# Binding an edge strand of a DUF2442 protein

An exposed methionine marks the middle of the binding site on this DUF2442 domain-containing protein from Bacillota. It sits on a hydrophobic edge strand, next to a leucine-rich helix. All structures and binding effects here are model predictions, and experiments might show something different.

Target sequence: MNGRKIISAEINDGNPNAINVKLDNGVLLMLELTPKLHDPKFAEIQTLHLPRTDGSRVYWTNGASLSLDALMALLTDETGSENNT

Starting minibinder, 90 residues: SSPSIYVLIFPLEDENGEMRRVVALATVRDGKLTLYKIVGGKLHETEYDVDPNISDSGVLKFVMEIYRKKFIKTDNKLLIEYLRKNYIDN

Structure prediction before any mutation:
Amino acid sequence: MNGRKIISAEINDGNPNAINVKLDNGVLLMLELTPKLHDPKFAEIQTLHLPRTDGSRVYWTNGASLSLDALMALLTDETGSENNT
Amino acid sequence: SSPSIYVLIFPLEDENGEMRRVVALATVRDGKLTLYKIVGGKLHETEYDVDPNISDSGVLKFVMEIYRKKFIKTDNKLLIEYLRKNYIDN
Repeated sequence: MNGRKIISAEINDGNPNAINVKLDNGVLLMLELTPKLHDPKFAEIQTLHLPRTDGSRVYWTNGASLSLDALMALLTDETGSENNT
Repeated sequence: SSPSIYVLIFPLEDENGEMRRVVALATVRDGKLTLYKIVGGKLHETEYDVDPNISDSGVLKFVMEIYRKKFIKTDNKLLIEYLRKNYIDN
């Protein structure tokens, strides 16, 4: 996202499958990572790793990483199919 | 006070048992939650009363309950374009 910065990233205390990402304009993204949990790196973050940010991405010490563009792509990254199709 | 802006993504099981991915835009200000939807190409706002001290996870749960009680068809593509234009890319 051009010019938009991530101010903070933290786990959601009420939902271990979600992260809270705050942007520099006050927007709070509450993103469930459930679609990512089939990836072993993301599965680990639920119990072992805290999210961090460098202003442009959210990352974890195990190597998992989501840029702001990747975070926004979660909004549109519907597989287009349900589990039974 | 200034509003808090929430972009929420959550799974929802609809009345037919099918899992849906909901994208929701909400704002919270002074005990009022406003839910934004795009239906038929038009932006709709619905206001709800909430605890003035509602937590972030409380907002998520409140919005999930709105959708659970009445699944709301919204144009996710247009809503995401609205979000990007007004809150992300701006």

The binder's first strand pairs with the backbone of target Leu28 and Met30, the central methionine. Its first helix covers those two side chains, while its second helix meets target Met72, Leu75 and Thr76. Every edit is made in the binder, and each variant is compared with the parent, the best design so far.

## 1. Ile9Ala

Ile9Ala, in the first strand, is expected to raise affinity for the target. Alanine gives up isoleucine's packing against target Leu31 and Leu75, but keeps the backbone hydrogen bond to Met30 and adds one to Glu32. The smaller side chain probably lets the strands pair further along. Binder Asn90 also gains a hydrogen bond to target Arg4. This variant becomes the parent.

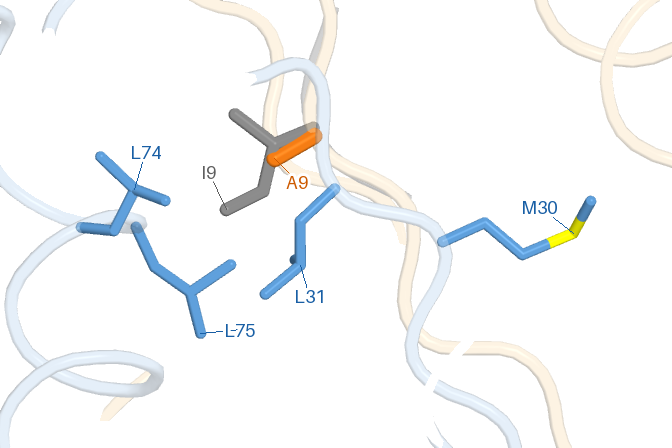
Ile9Ala, with the old side chain in gray, the new one in orange, and target Met30, Leu31, Leu74 and Leu75 in blue. Here and below, any dashes link polar atoms that lie close in one sampled model; the text counts only contacts that most of the models share.

## 2. Glu18Lys

The likely effect of Glu18Lys is that binding gets neither stronger nor weaker. Neither side chain makes a lasting contact with the target from this second-strand position, and the parent stays.

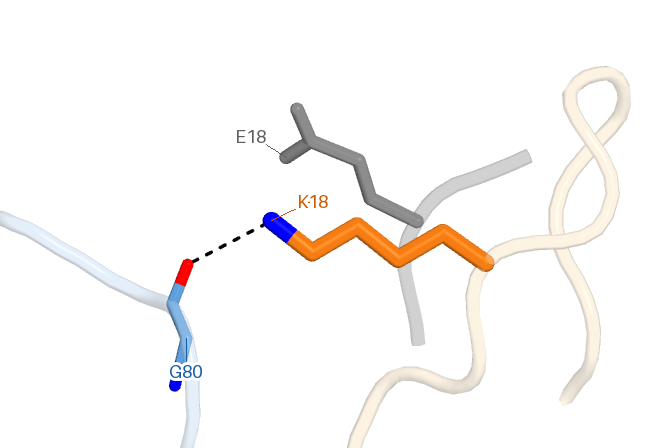
Glu18Lys, shown with target Gly80.

## 3. Ile80Leu

Ile80Leu against the parent is a tie in predicted binding. Both isomers rest on target Leu75 and Thr76 from the second helix, apparently doing the same job. Isoleucine is retained.

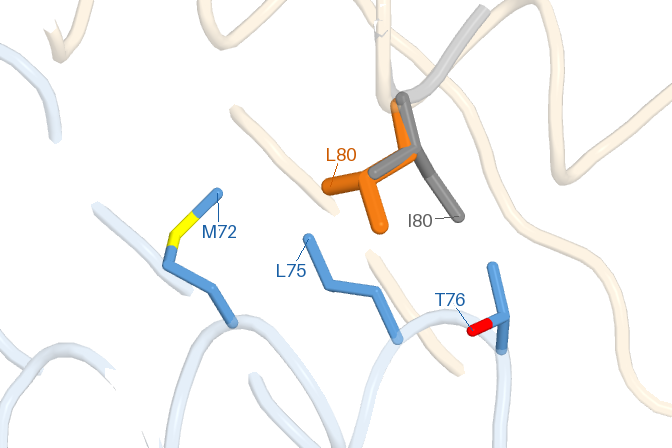
Ile80Leu beside target Met72, Leu75 and Thr76.

## 4. Ile88Gln

Ile88Gln is expected to lower affinity. Isoleucine, at the end of the second helix, lies against target Met1 and Met72, whereas glutamine only grazes Arg4 and Asn25. Binder Ile80, Arg84 and Tyr87 also lose contacts, suggesting that the polar replacement loosens the helix in this setting.

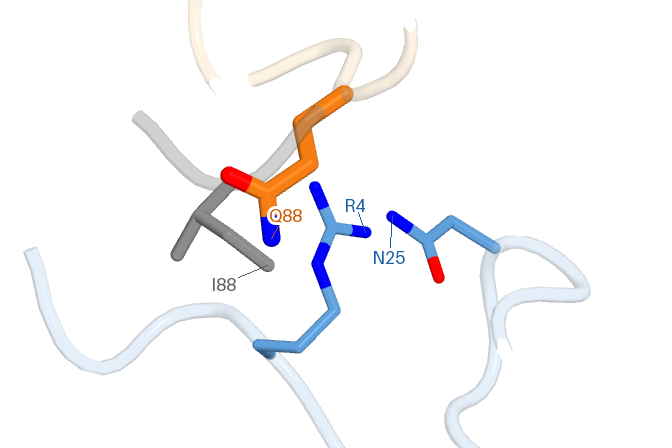
Ile88Gln near target Arg4 and Asn25, with the old binder overlaid on the new pose.

## 5. Arg21Trp/Ile88Gln

With Arg21Trp/Ile88Gln, predicted binding gets neither stronger nor weaker. In the second strand, tryptophan trades arginine's hydrogen bonds to the backbone of target Glu32 and Leu74 for packing on Glu32, and still touches Pro35. Binder Gln88 now reaches target Met1 and bonds to Arg4 through its own backbone. Since Ile88Gln alone is unfavorable, tryptophan may compensate here, but neither edit is kept.

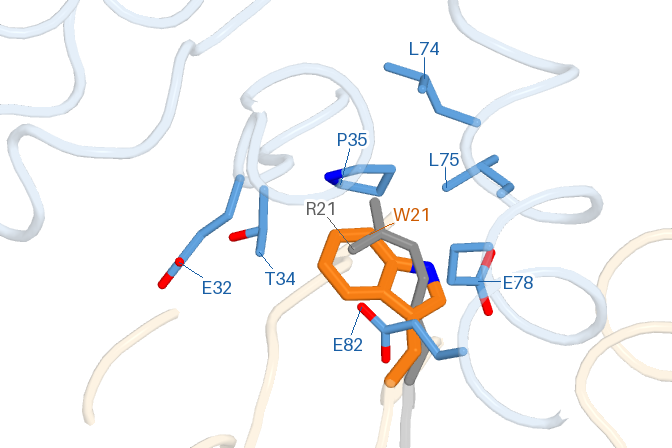
Arg21Trp among target Glu32, Pro35, Leu74 and Leu75.

## 6. Asp56Phe

Between Asp56Phe and the parent, the predicted binding advantage goes to the parent. On the first helix, aspartate touches target Leu28, and the ring extends this to Asn20 and Met30. However, binder Leu8 leaves target Met30, and binder Ala9 loses its backbone bond to target Glu32. The added bulk seems to come at the expense of strand pairing.

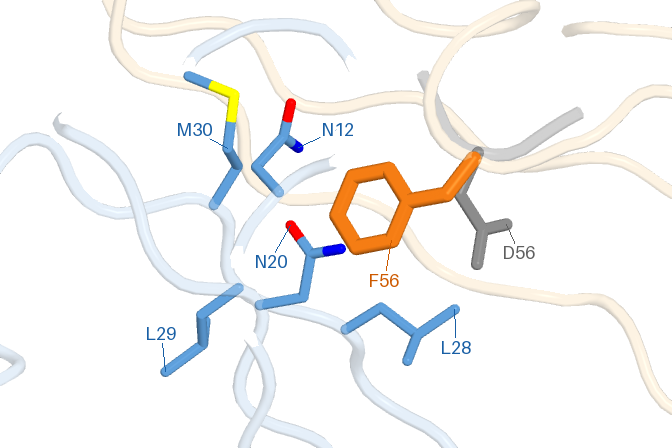
Asp56Phe with target Asn20, Leu28 and Met30.

## 7. Leu60Phe/Ile88Lys

Leu60Phe/Ile88Lys is expected to reduce affinity. Phenylalanine in the first helix meets target Met30 as leucine does. Lysine bonds through its backbone to target Arg4 but abandons Met1 and Met72, and binder Arg84 and Tyr87 lose packing too. This resembles Ile88Gln, although the two edits' effects cannot be separated.

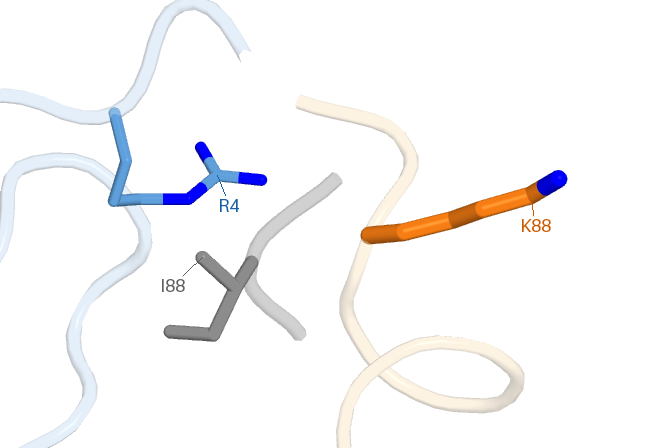
Ile88Lys and target Arg4, with the old binder superimposed on the new pose.

## 8. Ile72Glu/Tyr87Phe

The likely effect of Ile72Glu/Tyr87Phe is that binding stays about the same. Binder position 72 is in a loop and engages the target in neither form. Phenylalanine at 87 keeps the backbone bond to target Asn25 but loses those contacts that tyrosine makes with Arg4 and Val27. The parent stands.

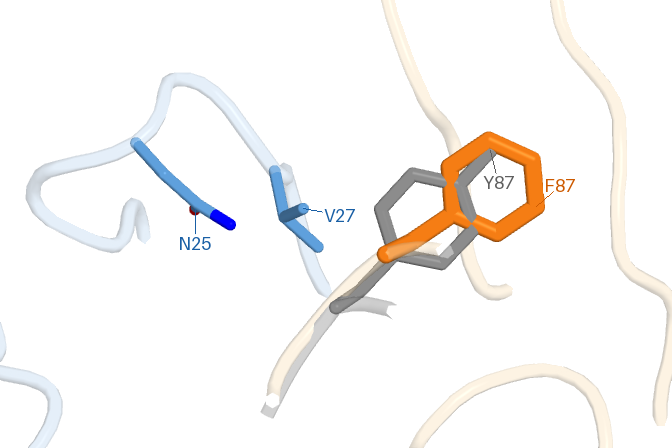
Tyr87Phe next to target Asn25 and Val27.

## 9. Val7Gln

Val7Gln against the parent gives the parent the advantage in modelled binding. Glutamine preserves the backbone pairing with target Leu28 and Met30 and the packing on Leu29 and Leu75, but binder Ala9 loses its bond to target Glu32. A longer, polar side chain probably fits poorly between these leucines.

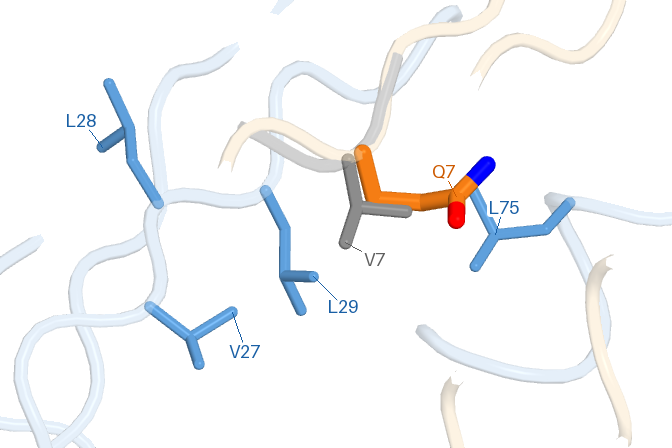
Val7Gln among target Val27, Leu28, Leu29 and Leu75.

## 10. Ile80Val/Tyr87Phe

Ile80Val/Tyr87Phe is expected to raise affinity greatly. Valine still covers target Leu75 and Thr76, and phenylalanine again keeps only the backbone bond to Asn25. Target Leu75 loses binder Val23 but gains packing from binder Ala9 and a hydrogen bond from Arg21, while binder Phe10 reaches target Met30.

The shorter valine may let the binder settle closer. Tyr87Phe also appears in a neutral pair, which points toward valine, but no variant tests either edit alone. Both carry forward.

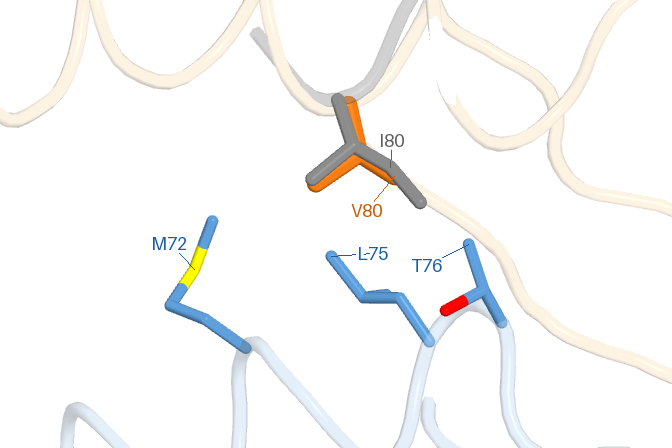
Ile80Val facing target Met72, Leu75 and Thr76.

## 11. Glu18Lys

On this parent, the likely effect of Glu18Lys is that binding gets stronger. Lysine lies against target Asn83, where glutamate has no stable partner, and its positive charge may suit the target's acidic tail. The same edit is neutral in variant 2, so its value appears to depend on the surrounding design. It joins the parent.

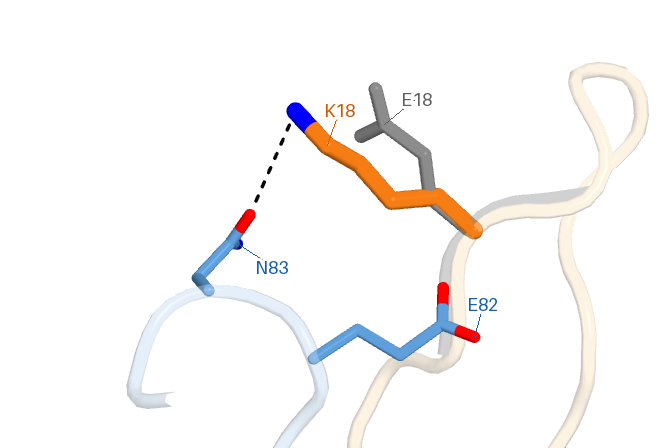
Glu18Lys alongside target Glu82 and Asn83.

## 12. Val23Arg/Asn90His

Val23Arg/Asn90His against the parent leaves a large predicted binding advantage with the parent. Second-strand valine only brushes target Leu75 and Thr76; arginine bonds to the backbone of Leu75 and Asp77 and forms a salt bridge with Glu78. Meanwhile, binder Arg21 loses its bonds to the backbone of target Glu32 and Leu74. The terminal histidine keeps the backbone bond to target Arg4. Competition between the binder's neighboring arginines is plausible, though neither edit is isolated.

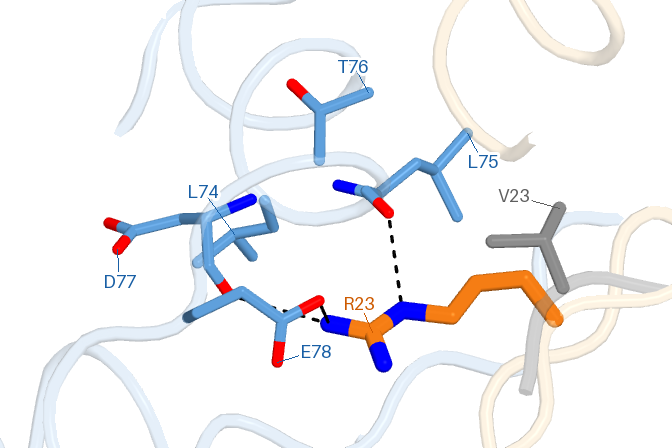
Val23Arg with target Leu75, Asp77 and Glu78.

## 13. Pro11Ile

Pro11Ile is expected to lower affinity. Proline, late in the first strand, sits against target Glu32, while isoleucine contacts Thr34 instead. Binder Arg21 loses its bond to the target's Glu32 backbone, and the first helix loses some packing. Extra contacts between binder Lys18 and the target's tail apparently do not compensate.

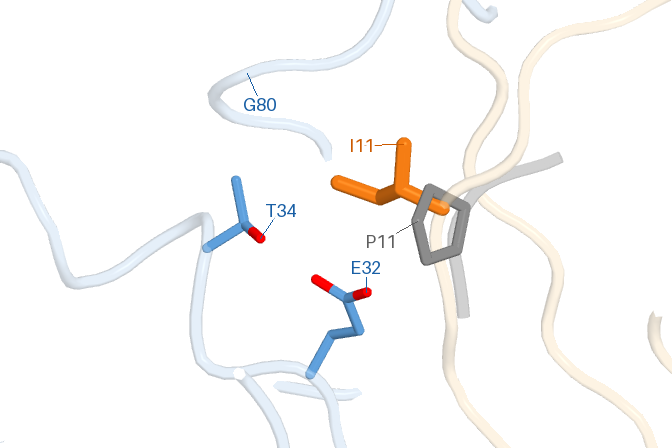
Pro11Ile near target Glu32 and Thr34.

## 14. Tyr6Trp/Met64Arg

The likely effect of Tyr6Trp/Met64Arg is that binding gets much weaker. First-strand tyrosine rests on target Leu28, but tryptophan only skims Leu28 and Met30. In the first helix, arginine loses methionine's contact with target Met30, and binder Leu60 leaves target Leu28. Uncovering this hydrophobic face may explain the loss, and either edit could contribute.

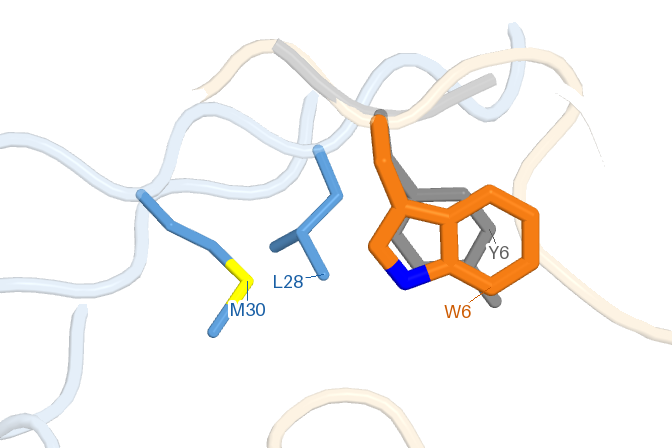
Tyr6Trp beside target Leu28 and Met30.

## 15. Arg84Phe

Arg84Phe and the parent tie in computed binding. The ring keeps the second helix in contact with target Met72 and adds Met1. Binder Leu83 and Asn90 lose their contacts with the target, perhaps cancelling that gain. Arginine stays.

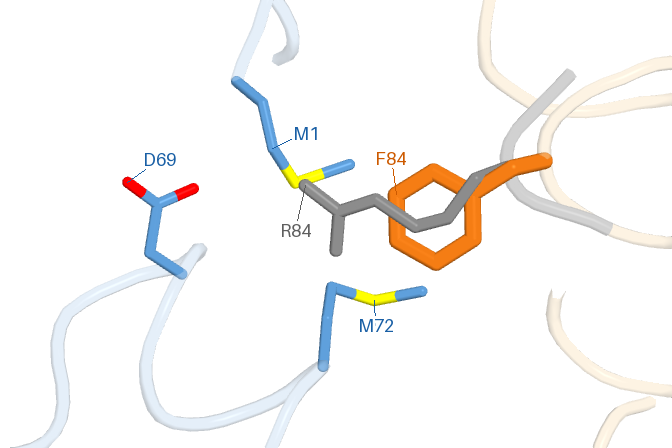
Arg84Phe with target Met1, Asp69 and Met72.

## 16. Arg21Trp/Leu83Val

Arg21Trp/Leu83Val is expected to lower affinity sharply. In this parent, arginine bonds to the backbone of target Glu32, Leu74, Leu75 and Asp77 and forms a salt bridge with Glu32. Tryptophan lies against target Glu32 and Pro35 but retains only the Leu75 bond. In the second helix, valine scarcely reaches target Met72, which leucine covers. Arginine has more to lose than in variant 5, which may explain the contrast, though the accompanying edit also differs.

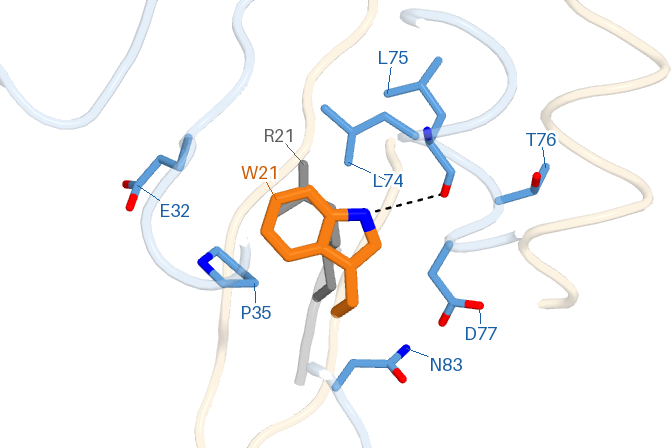
Arg21Trp amid target Glu32, Pro35, Leu74, Leu75 and Asp77.

## 17. Arg21Val/Ile88Tyr

With Arg21Val/Ile88Tyr, predicted binding gets far weaker. Valine makes none of arginine's contacts. Tyrosine exchanges isoleucine's packing, now on target Val27, for Arg4, Leu23 and Met72, and the binder shifts on the target. The missing polar network, the bulky ring or both could be responsible.

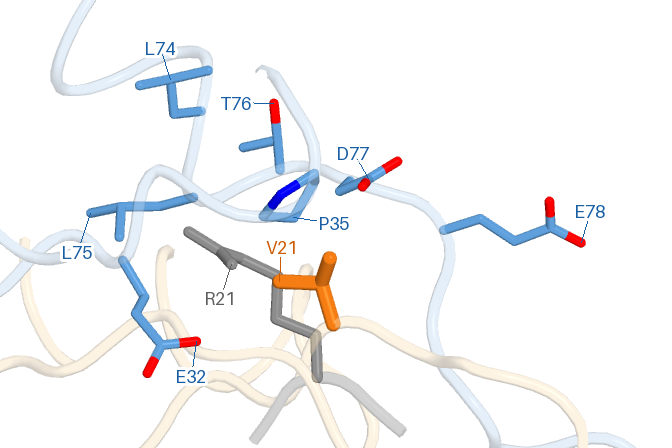
Arg21Val with target Glu32, Pro35, Leu74 and Asp77.

## 18. Val7Trp

Val7Trp against the parent strongly favors the parent in predicted binding. Tryptophan contacts the same residues as valine, but binder Ala9 loses target Glu32 and Leu75, and binder Pro11 also loses target Glu32. As with glutamine, a larger side chain seems to pry open the end of the paired strands.

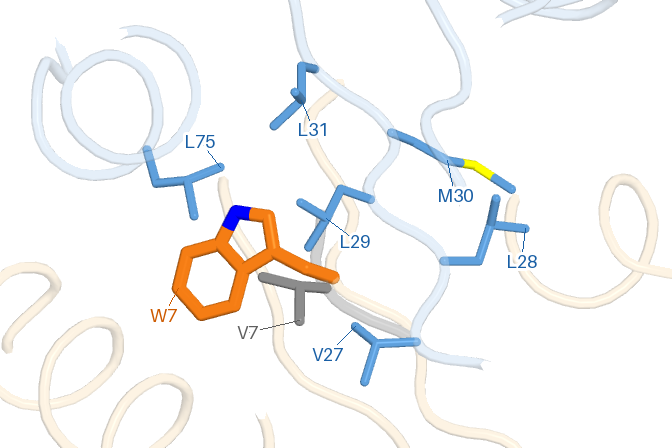
Val7Trp among target Leu28, Leu29, Met30 and Leu75.

## 19. Tyr6Ala

Tyr6Ala is expected to leave affinity intact. Alanine hardly reaches target Leu28, so tyrosine's packing there appears dispensable. The loss in variant 14 therefore more likely reflects Met64Arg or tryptophan's bulk than the absence of tyrosine. The parent is unchanged.

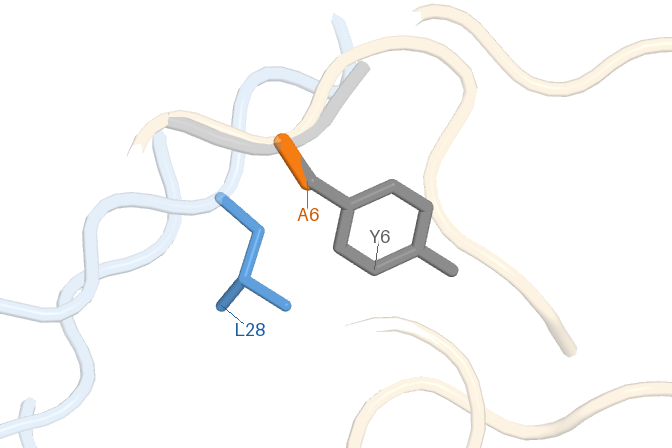
Tyr6Ala opposite target Leu28.

## The resulting design

The best design is variant 11, which carries Ile9Ala/Glu18Lys/Ile80Val/Tyr87Phe. It is predicted to bind far better than the start, and its interface is modelled with confidence.

Final sequence: SSPSIYVLAFPLEDENGKMRRVVALATVRDGKLTLYKIVGGKLHETEYDVDPNISDSGVLKFVMEIYRKKFIKTDNKLLVEYLRKNFIDN

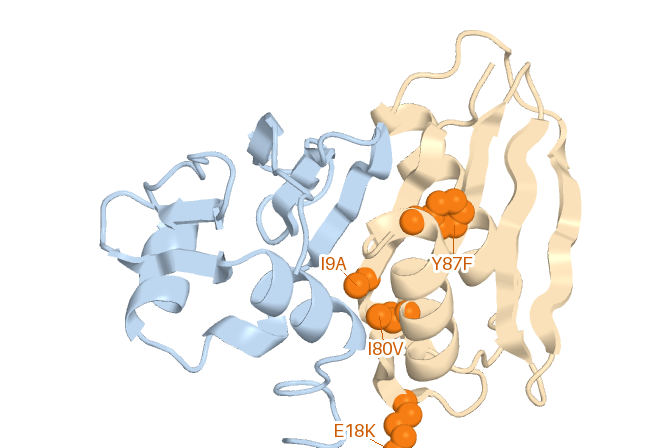
The final complex, with the target in pale blue, the binder in pale orange and the side chains that differ from the start as orange spheres.

## What this target wants

The predictions favor a binder strand paired with target Leu28, Met30 and Glu32 through binder positions 5, 7 and 9. Side chains facing target Leu75 do best when compact and nonpolar: valine at 7, alanine at 9 and, together with Phe87, valine at 80.

Around that strand, the favored design covers target Leu28 and Met30 with hydrophobic binder Leu60 and Met64, and holds binder Leu83 and Ile88 against target Met72 and Val27. Binder Arg21 ties target Glu32 to the backbone around Leu75, with binder Pro11 close by, although the evidence for arginine comes only from paired edits. Lysine at 18 helps once it can reach the target's tail, and positions 6 and 84 tolerate alanine and phenylalanine, respectively.

The predictions argue against larger side chains at 7, phenylalanine at 56, isoleucine at 11 and a lone polar edit at 88, and less certainly against arginine at 23 or 64. They tend to disfavor new contacts that come at the cost of the strand pairing or the hydrogen bonds of binder Arg21.